# Substitutions in a minibinder against molybdopterin synthase

The target is the catalytic subunit of molybdopterin synthase from a Phycisphaerae bacterium.

Target sequence: MTIEPVIDVGLERRPVMLLTRAHSAGAGAECSFLGITRPEEHPEHGELICLEYEAHEPMAQQELRSIAEFAAERWSLLSVRLHHALGRVPVGQASVVIQVHSRHRAESFEACRWLIDELKSRVPIWKQECWERSSSWKSGVPLQTTPDSTDCQT

Starting binder: QNFDVDIDSMDLEDLKHALRELIKEVKSGRSVSSRAMRQLRIAIRKLEEMMSEEELFELIREAMRES

This is the structural model for those sequences.
């Protein structure tokens, strides 16, 4: 008898968080992953403020569901939650959350690791860095006129 | 950046090439400018008018793997 896994994928316009109450009947394991914006310093730009994420949203939704469904079948998962942030994710906050539930721990570890790797390689989500001191990137092309759109210090 | 010329005037093959290069640039994550992401949005919108959704998804998928 096959039990339908609970699949929860999405794009959110805010930093993401673990669901602390998520569980599935029969789960003996949960594995979770948070991709967190690390602090960084740059000699010319100062401290990293945030990462700003964009996506090709129709394809990103499809790819997120596809990898979640594949993982759920491959490892007989009870549930898969896979969410990614769009927009600004400040240093210290999470851009991606993965939560999987399985009967035994091996499946949870394996699926969680596979999911983050596939997300980064397949899902069309990209980012730009936002620093304290933006440098105008002028590789022979003038800085464009909308300062708020080129710098995260808005 | 080699793609600072008007993306609106590119033909299909030039747009495909621009898409691949723009995806490589935005995936590097080191840009402090929104230019590459803006141009990527424009290139994708134009390609949506010139090919099927299936073809576009495959093109993006390939570019994501190459970068």
């Amino acid at each position: 008898m096959t039990i339908e896994p609970v699949i929860d994928v999405g794009l959110e316009r805010r930093p993401v968080m673990l669901l602390t109450r998520a569980h599935s009947a029969g789960a003996g394991a949960e594995c979770s992953f948070l991709g967190i914006t690390r602090p960084e310093e740059h000699p010319e730009h100062g401290e990293l403020i945030c990462l700003e994420y964009e996506a090709h949203e129709p394809m990103a939704q499809q790819e997120l569901r596809s990898i979640a469904e594949f993982a759920a079948e491959r490892w007989s998962l009870l549930s898969v939650r896979l969410h990614h942030a769009l927009g600004r994710v400040p240093v210290g906050q999470a851009s991606v959350v993965i939560q999987v539930h399985s009967r035994h721990r091996a499946e949870s570890f394996e699926a969680c690791r596979w999911l983050i790797d596939e997300l980064k390689s397949r899902v069309p989500i990209w980012k730009q860095e936002c620093w304290e001191r933006s440098s105008s990137w002028k590789s022979g092309v003038p800085l464009q006129t909308t300062p708020d759109s080129t710098d995260c210090q808005t | 950046q080699n793609f600072d010329v008007d993306i609106d005037s590119m033909d299909l093959e030039d747009l495909k090439h621009a898409l691949r290069e723009l995806i490589k640039e935005v995936k590097s994550g080191r840009s402090v400018s929104s230019r590459a992401m803006r141009q990527l949005r424009i290139a994708i919108r134009k390609l949506e008018e010139m090919m099927s959704e299936e073809e576009l998804f495959e093109l993006i998928r390939e570019a994501m793997r190459e970068s």

All structures and binding effects described here are computed predictions, not laboratory measurements.

## Mutant 1: S34D

The binder's Ser34, in helix 2, only grazes the target's Gln128 and Thr150. With aspartate there, predicted affinity rises, and this becomes the working design. Asp34 hydrogen-bonds to Gln128, probably because a carboxylate is a better acceptor than a hydroxyl. A like-charge approach between binder Arg65 and target Arg122 also disappears.

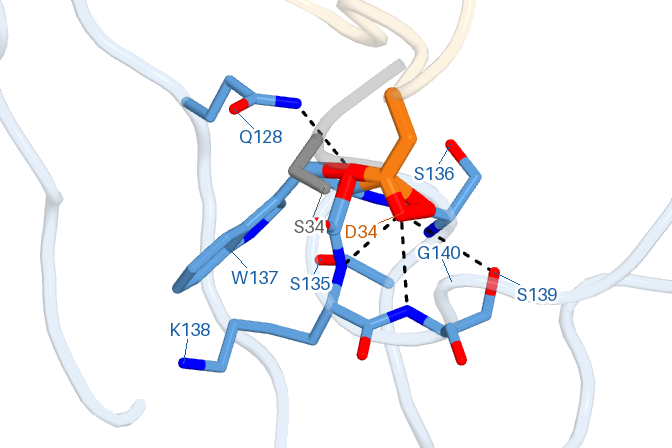
S34D near target Gln128 and Lys138, with the old side chain gray, the new one orange and target residues blue. Each close-up shows one of several predicted models, with close polar atoms joined by dashes; the description keeps to bonds found in a majority of the models.

## Mutant 2: S33L + D34W + M37Y

Loop residue Ser33 brushes the target's Gln128, Asp34 hydrogen-bonds to it, and Met37 in helix 2 lies against it and Glu54. The mutant is a much poorer predicted binder. Leu33 finds no steady partner, Trp34 rests on target Thr154, and Tyr37 spans Trp126 to Gln128, bonding to the Lys127 backbone. Both Asp34's bond to Gln128 and one from the binder's Val32 backbone are gone, and the added bulk apparently cannot compensate.

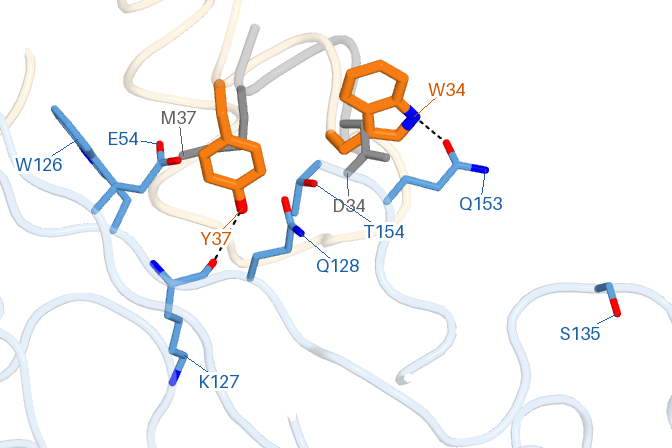
D34W + M37Y with target Glu54, Trp126, Lys127, Gln128 and Thr154.

## Mutant 3: I44Y

Ile44, in helix 2, sits against the target's His56 and Trp126. Predicted affinity falls sharply. Tyrosine touches the same residues, but binder Phe57 loses His56 and the binder's loop rearranges its contacts. The ring is probably too large for this spot.

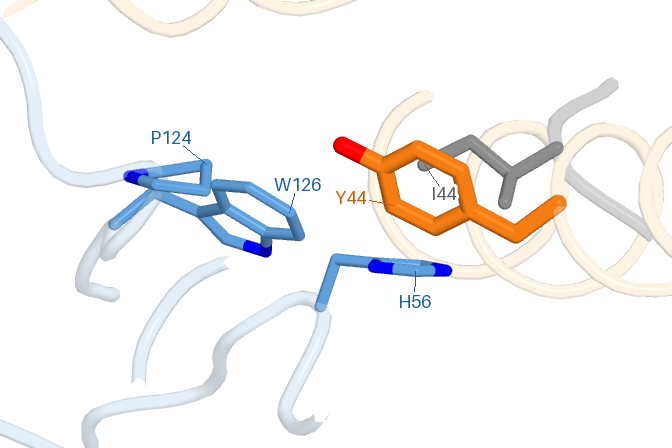
I44Y beside target His56, Pro124 and Trp126.

## Mutant 4: F57R + R61E

In helix 3, Phe57 covers the target's His56, Pro58, Met59 and Gln62, while Arg61 leans on Met59 and forms a salt bridge with Glu63. The result is a large predicted loss. Arg57 keeps only Met59, and Glu61 puts a negative charge beside Glu63. Lost packing and charge repulsion could both contribute.

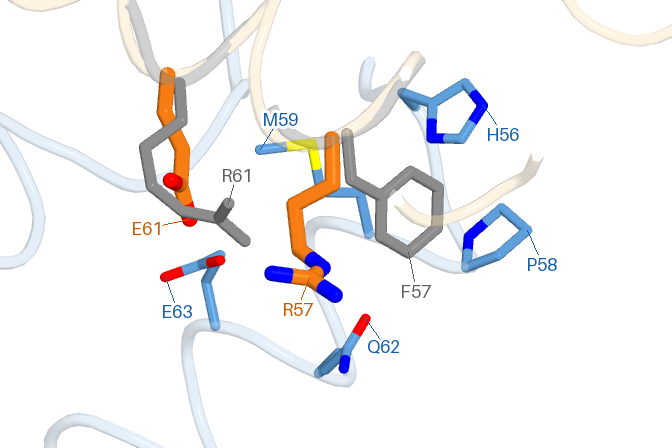
F57R + R61E with target His56, Pro58, Met59, Gln62 and Glu63.

## Mutant 5: R41T + M64L

Arg41 in helix 2 forms a salt bridge with target Glu54, and Met64 in helix 3 rests on target Pro124. Predicted affinity decreases. Leu64 keeps Pro124 and adds Arg122, whereas Thr41 has no steady contact. The missing salt bridge is the likelier cause, though this pair alone cannot establish that.

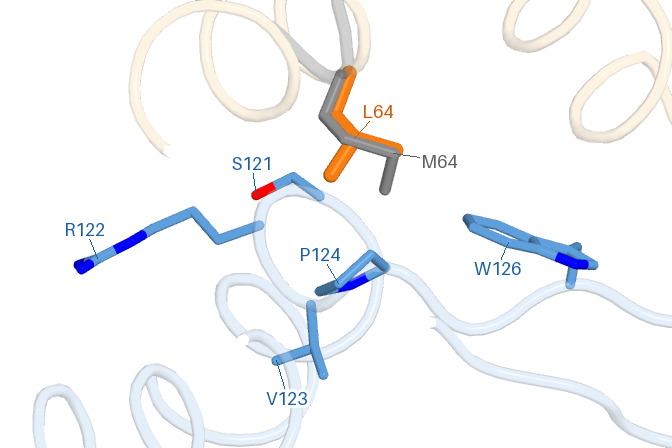
M64L alongside target Arg122, Pro124 and Trp126.

## Mutant 6: R30E + S31V + F57R

Loop residues Arg30 and Ser31 only skim target Glu129 in the working design, and Phe57 covers the target patch around Met59. The combination is predicted to destabilize the complex. Glu30 stays marginal and Val31 reaches target Trp131. Arg57 hydrogen-bonds to Gln62 but gives up His56 and Pro58, again suggesting that arginine replaces the ring poorly.

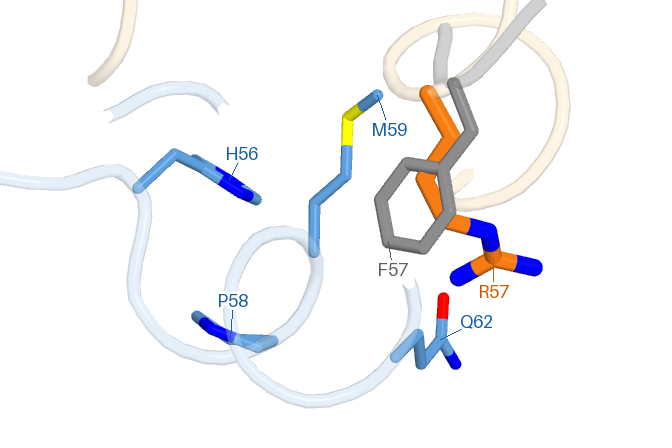
F57R facing target His56, Pro58, Met59 and Gln62.

## Mutant 7: S28A + G29A + I60M

Ser28, ending helix 1, and Gly29 in the loop lightly touch target Lys127, with Gly29 also near Glu129. Ile60 in helix 3 contacts target Met59 and Pro124. Predicted affinity is essentially unchanged, so the working design stays. Neither alanine holds a contact, and Met60 trades Pro124 for His56, plausibly an even hydrophobic exchange.

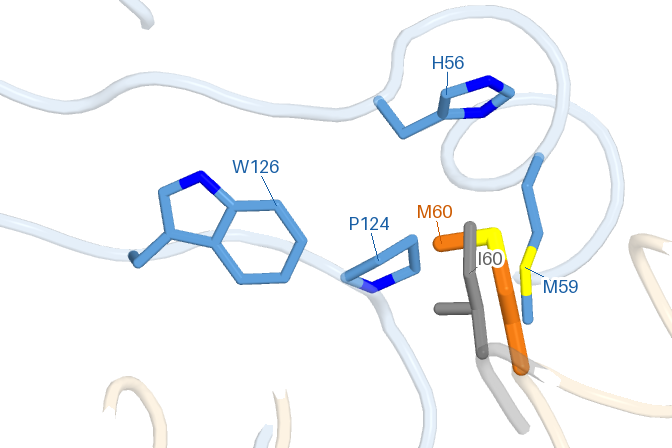
I60M among target His56, Met59, Pro124 and Trp126.

## Mutant 8: L40F + F57Y

Leu40 in helix 2 lies against the target's Trp126, and Phe57 against its Met59 patch. A steep predicted loss follows. Phe40 still meets Trp126, Tyr57 loses Pro58, and binder Val32 comes off target Gln128. Both side chains grow, and either could be disturbing the fit.

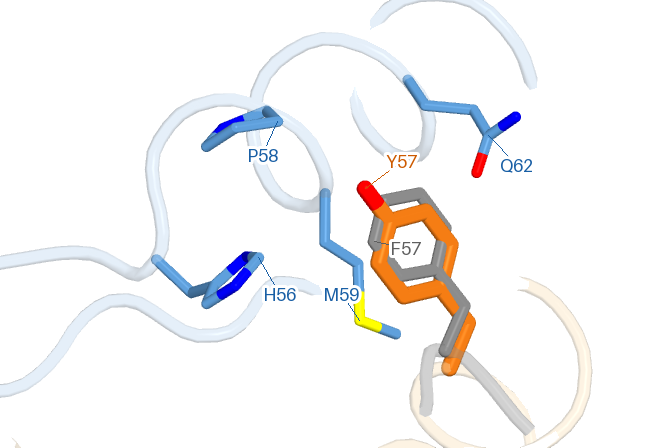
F57Y with target His56, Pro58, Met59 and Gln62.

## Mutant 9: S31Y + I44V + I60K

Ser31 barely reaches target Glu129, while Ile44 contacts the target's His56 and Trp126, and Ile60 its Met59 and Pro124. This is a far poorer predicted binder. The complex cannot be modelled with confidence, so its contacts offer no explanation. Burying a lysine at position 60 or shrinking residue 44 might be costly, but neither is isolated.

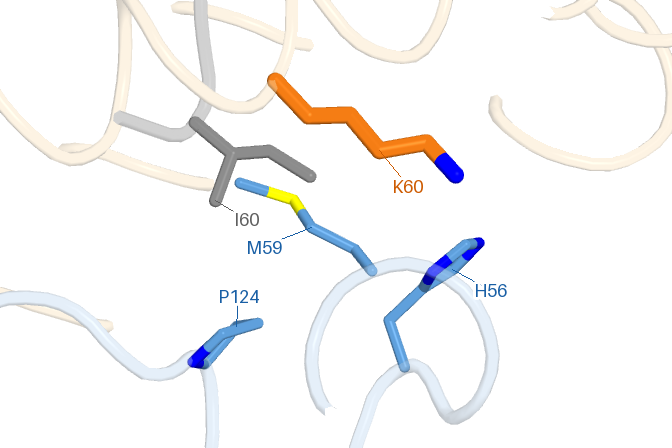
I60K with target His56, Met59 and Pro124.

## Mutant 10: M64L

Met64, which rests on target Pro124, now changes alone. Predicted affinity holds about level, and the substitution is not kept. Leucine contacts Pro124 and Arg122, as in mutant 5. That points to R41T, and presumably its lost salt bridge, as the source of the earlier decline.

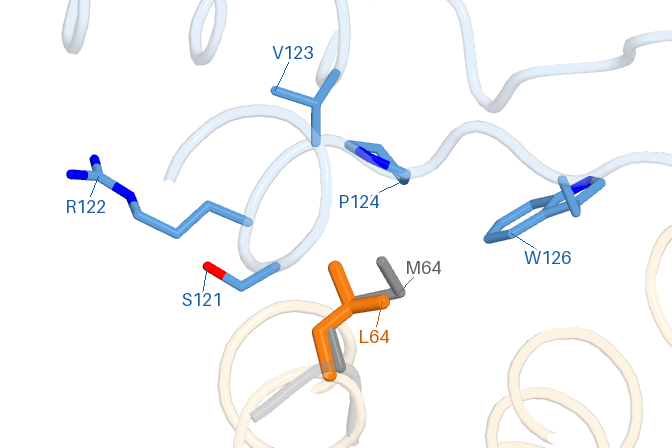
M64L near target Arg122, Val123 and Pro124.

## Mutant 11: L40F

Leu40 is a partner of the target's Trp126. Phenylalanine here is predicted to destabilize the complex severely, enough to account for mutant 8. It still touches Trp126, but binder Val32 again leaves target Gln128. The rigid ring probably fits less well than leucine against the indole.

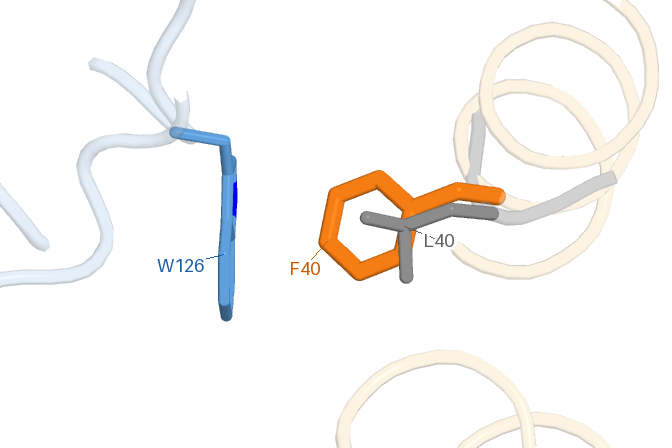
L40F against target Trp126.

## Mutant 12: G29A + L56F

Gly29 grazes the target's Lys127 and Glu129, and Leu56 in helix 3 grazes its His56. There is no clear predicted gain or loss, and neither substitution is retained. Ala29 remains peripheral. Phe56 settles on target His56, but binder Ile44 loses that histidine and Phe57 loses target Pro58, so the changes may cancel.

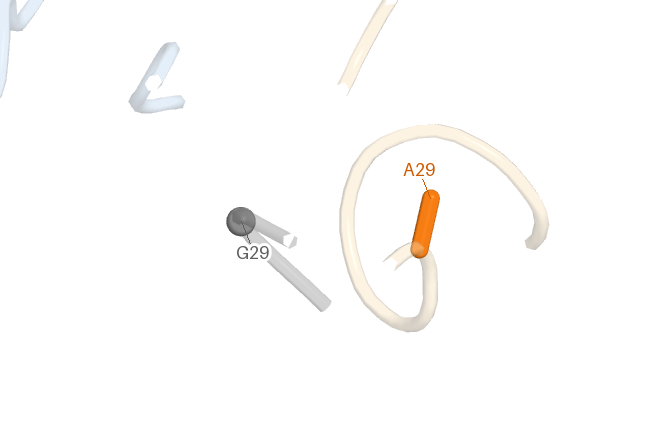
G29A, with the old binder laid onto the new pose and no target residue close enough to draw.

## Mutant 13: F57K

Phe57 spreads across the target's His56, Pro58, Met59 and Gln62. With lysine, predicted affinity falls. Only the Met59 contact survives, and binder Arg61 slips off that methionine. Like arginine, a flexible charged chain seems unable to cover the surface as a flat ring does.

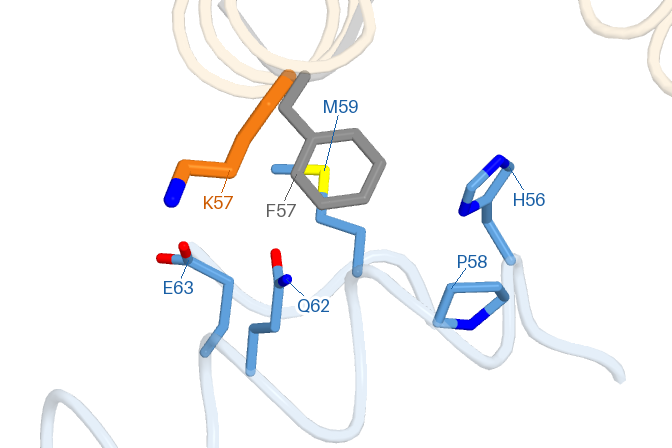
F57K beside target His56, Pro58, Met59, Gln62 and Glu63.

## Mutant 14: L40Y + L56Q

Leu40 contacts target Trp126, and Leu56 lies just within reach of target His56. Predicted affinity decreases greatly. Gln56 stays marginal and Tyr40 keeps Trp126, but binder Glu48 loses its hydrogen bond to His56 and Val32 loses target Gln128. Given the L40F result, the ring at position 40 is the main suspect.

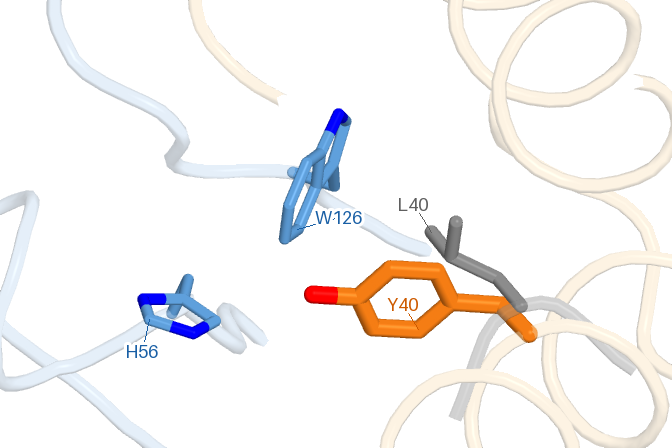
L40Y with target His56 and Trp126.

## Mutant 15: S31F + I44L

Ser31 has only a glancing contact with target Glu129, and Ile44 sits against the target's His56 and Trp126. The mutant is a better predicted binder and becomes the working design. Phe31 packs against target His42 and bonds through its backbone to Glu129, while Leu44 keeps both of isoleucine's partners. Binder Ser33 gains a backbone hydrogen bond to target Gln128, and Asp34 meets target Lys138. A better anchored loop is a plausible explanation, although leucine's shape may also help.

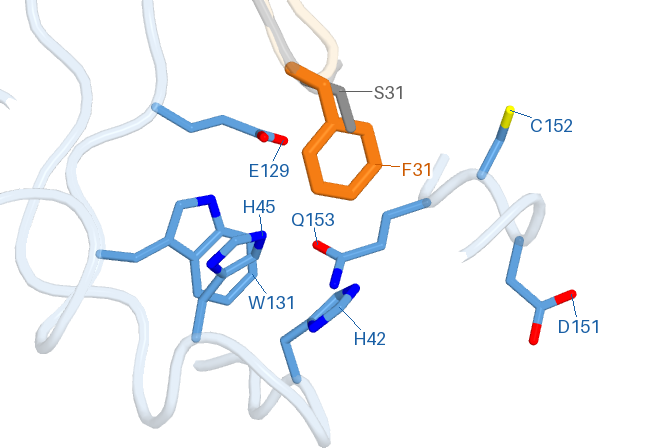
S31F near target His42, His45, Glu129 and Trp131.

## Mutant 16: R30T + F57Y + M64F

Arg30 skims target Glu129, Phe57 covers the Met59 patch, and Met64 now touches both Pro124 and Trp126 of the target. Together the substitutions give a predicted loss. Thr30 stays marginal, Tyr57 keeps only Met59 and Gln62, and Phe64 shifts onto Val123, Pro124 and Ile125. Binder Phe31 loses its bond to Glu129, and Arg61 approaches the like-charged target Arg122. The interface may be shifting around the bulkier helix 3.

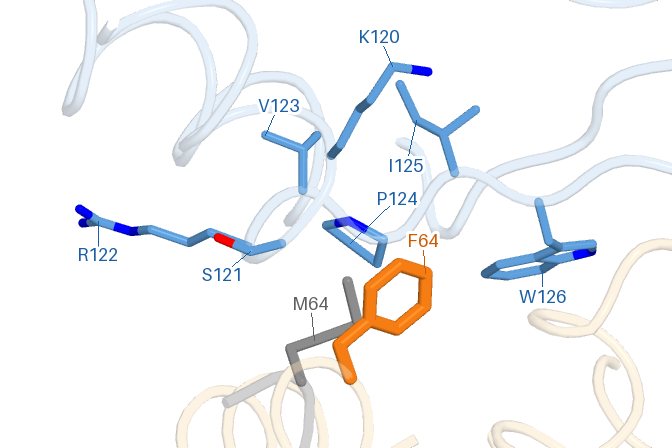
M64F over target Val123, Pro124, Ile125 and Trp126.

## Mutant 17: F57Y

Phe57, against target His56, Pro58, Met59 and Gln62, is the only residue replaced. Predicted affinity hardly moves, and phenylalanine stays. Tyr57 loses Pro58 but hydrogen-bonds to the Met59 backbone. Either ring seems adequate, which implicates R30T or M64F in the previous mutant.

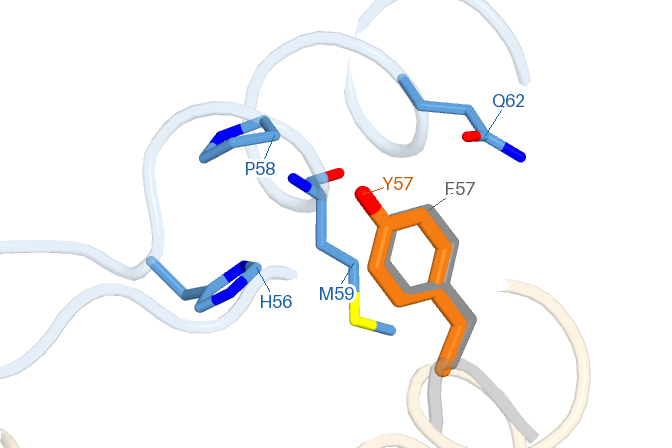
F57Y against target His56, Pro58, Met59 and Gln62.

## Mutant 18: S9G + K27R + M37L

Ser9, in an N-terminal loop, has no steady target contact. Lys27 in helix 1 brushes target Trp126, and Met37 lies on target Glu54 and Gln128. Predicted affinity increases, and all three substitutions enter the working design. Gly9 remains uninvolved and Leu37 keeps only Gln128, while Arg27 hydrogen-bonds to the target backbone at Lys120 and Ile125. Binder Met64 adds target Arg122 and Val123, though Val32 and Ser33 give up contacts with Gln128. Arginine's guanidinium suits bridging backbone carbonyls and is the likeliest contributor, but it is not tested alone.

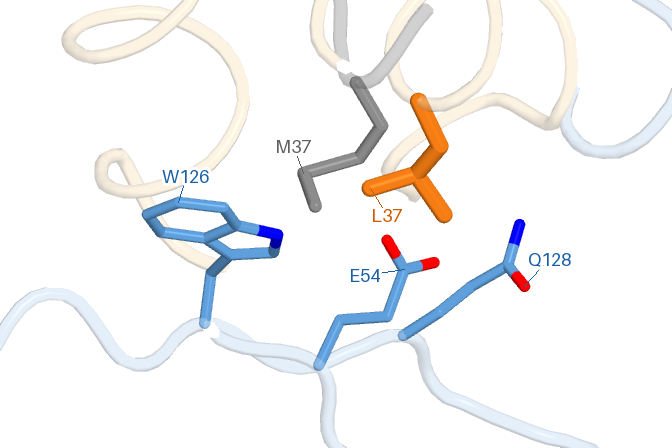
M37L with target Glu54, Trp126 and Gln128.

## Mutant 19: I7L + R20I + F57Y

Neither Ile7 in the N-terminal loop nor Arg20 in helix 1 steadily touches the target, while Phe57 occupies its usual patch. The mutant is a comparable predicted binder and is not adopted. Leu7 and Ile20 make no lasting contact either. Tyr57 holds target Pro58, Met59 and Gln62, and binder Arg27 loses its bond to target Ile125. Tyrosine again appears tolerated without offering an advantage.

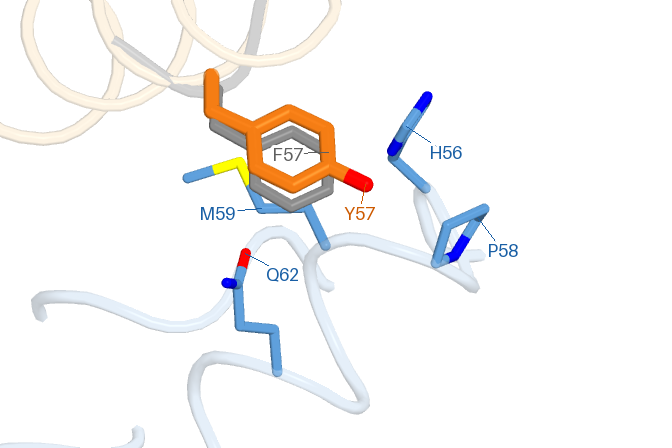
F57Y next to target His56, Pro58, Met59 and Gln62.

## The final design

The best design is mutant 18, which carries S9G + K27R + S31F + S34D + M37L + I44L. It is a far better predicted binder than the start, and its interface is modelled with confidence.

Final binder: QNFDVDIDGMDLEDLKHALRELIKEVRSGRFVSDRALRQLRIALRKLEEMMSEEELFELIREAMRES

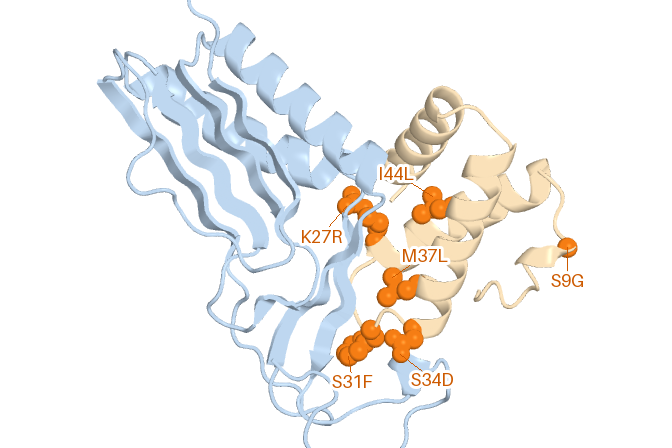
The whole final complex, with the target pale blue, the binder pale orange and side chains that differ from the start as orange spheres.

## What this target wants

The predictions favor medium-sized aliphatic side chains around the target's Trp126, supplied by binder Val26, Leu40 and Leu44. Avoid aromatic rings at 40 and 44, where every one tried accompanies a large predicted loss despite keeping that contact.

Rings are better placed on either flank. Binder position 57 favors phenylalanine or tyrosine over lysine or arginine against the target's Met59 patch. Phe31 ends up against target His42, His45 and Trp137, though its benefit is never separated from I44L. Binder positions 60 and 64, near target Met59 and Pro124, appear to suit flexible or branched hydrophobic residues, with lysine at 60 and phenylalanine at 64 both suspect.

Among the polar contacts, the best evidence supports binder Asp34 bonding to target Gln128, which binder Leu37 also packs against, and Arg41 pairing with target Glu54. The final model also has binder Arg27 on the target backbone, Glu48 bonded to target His56, Arg30 paired with target Glu40 and Glu129, and Arg61 with target Glu63. The predictions favor keeping these partners and avoiding acidic replacements opposite the target's glutamates.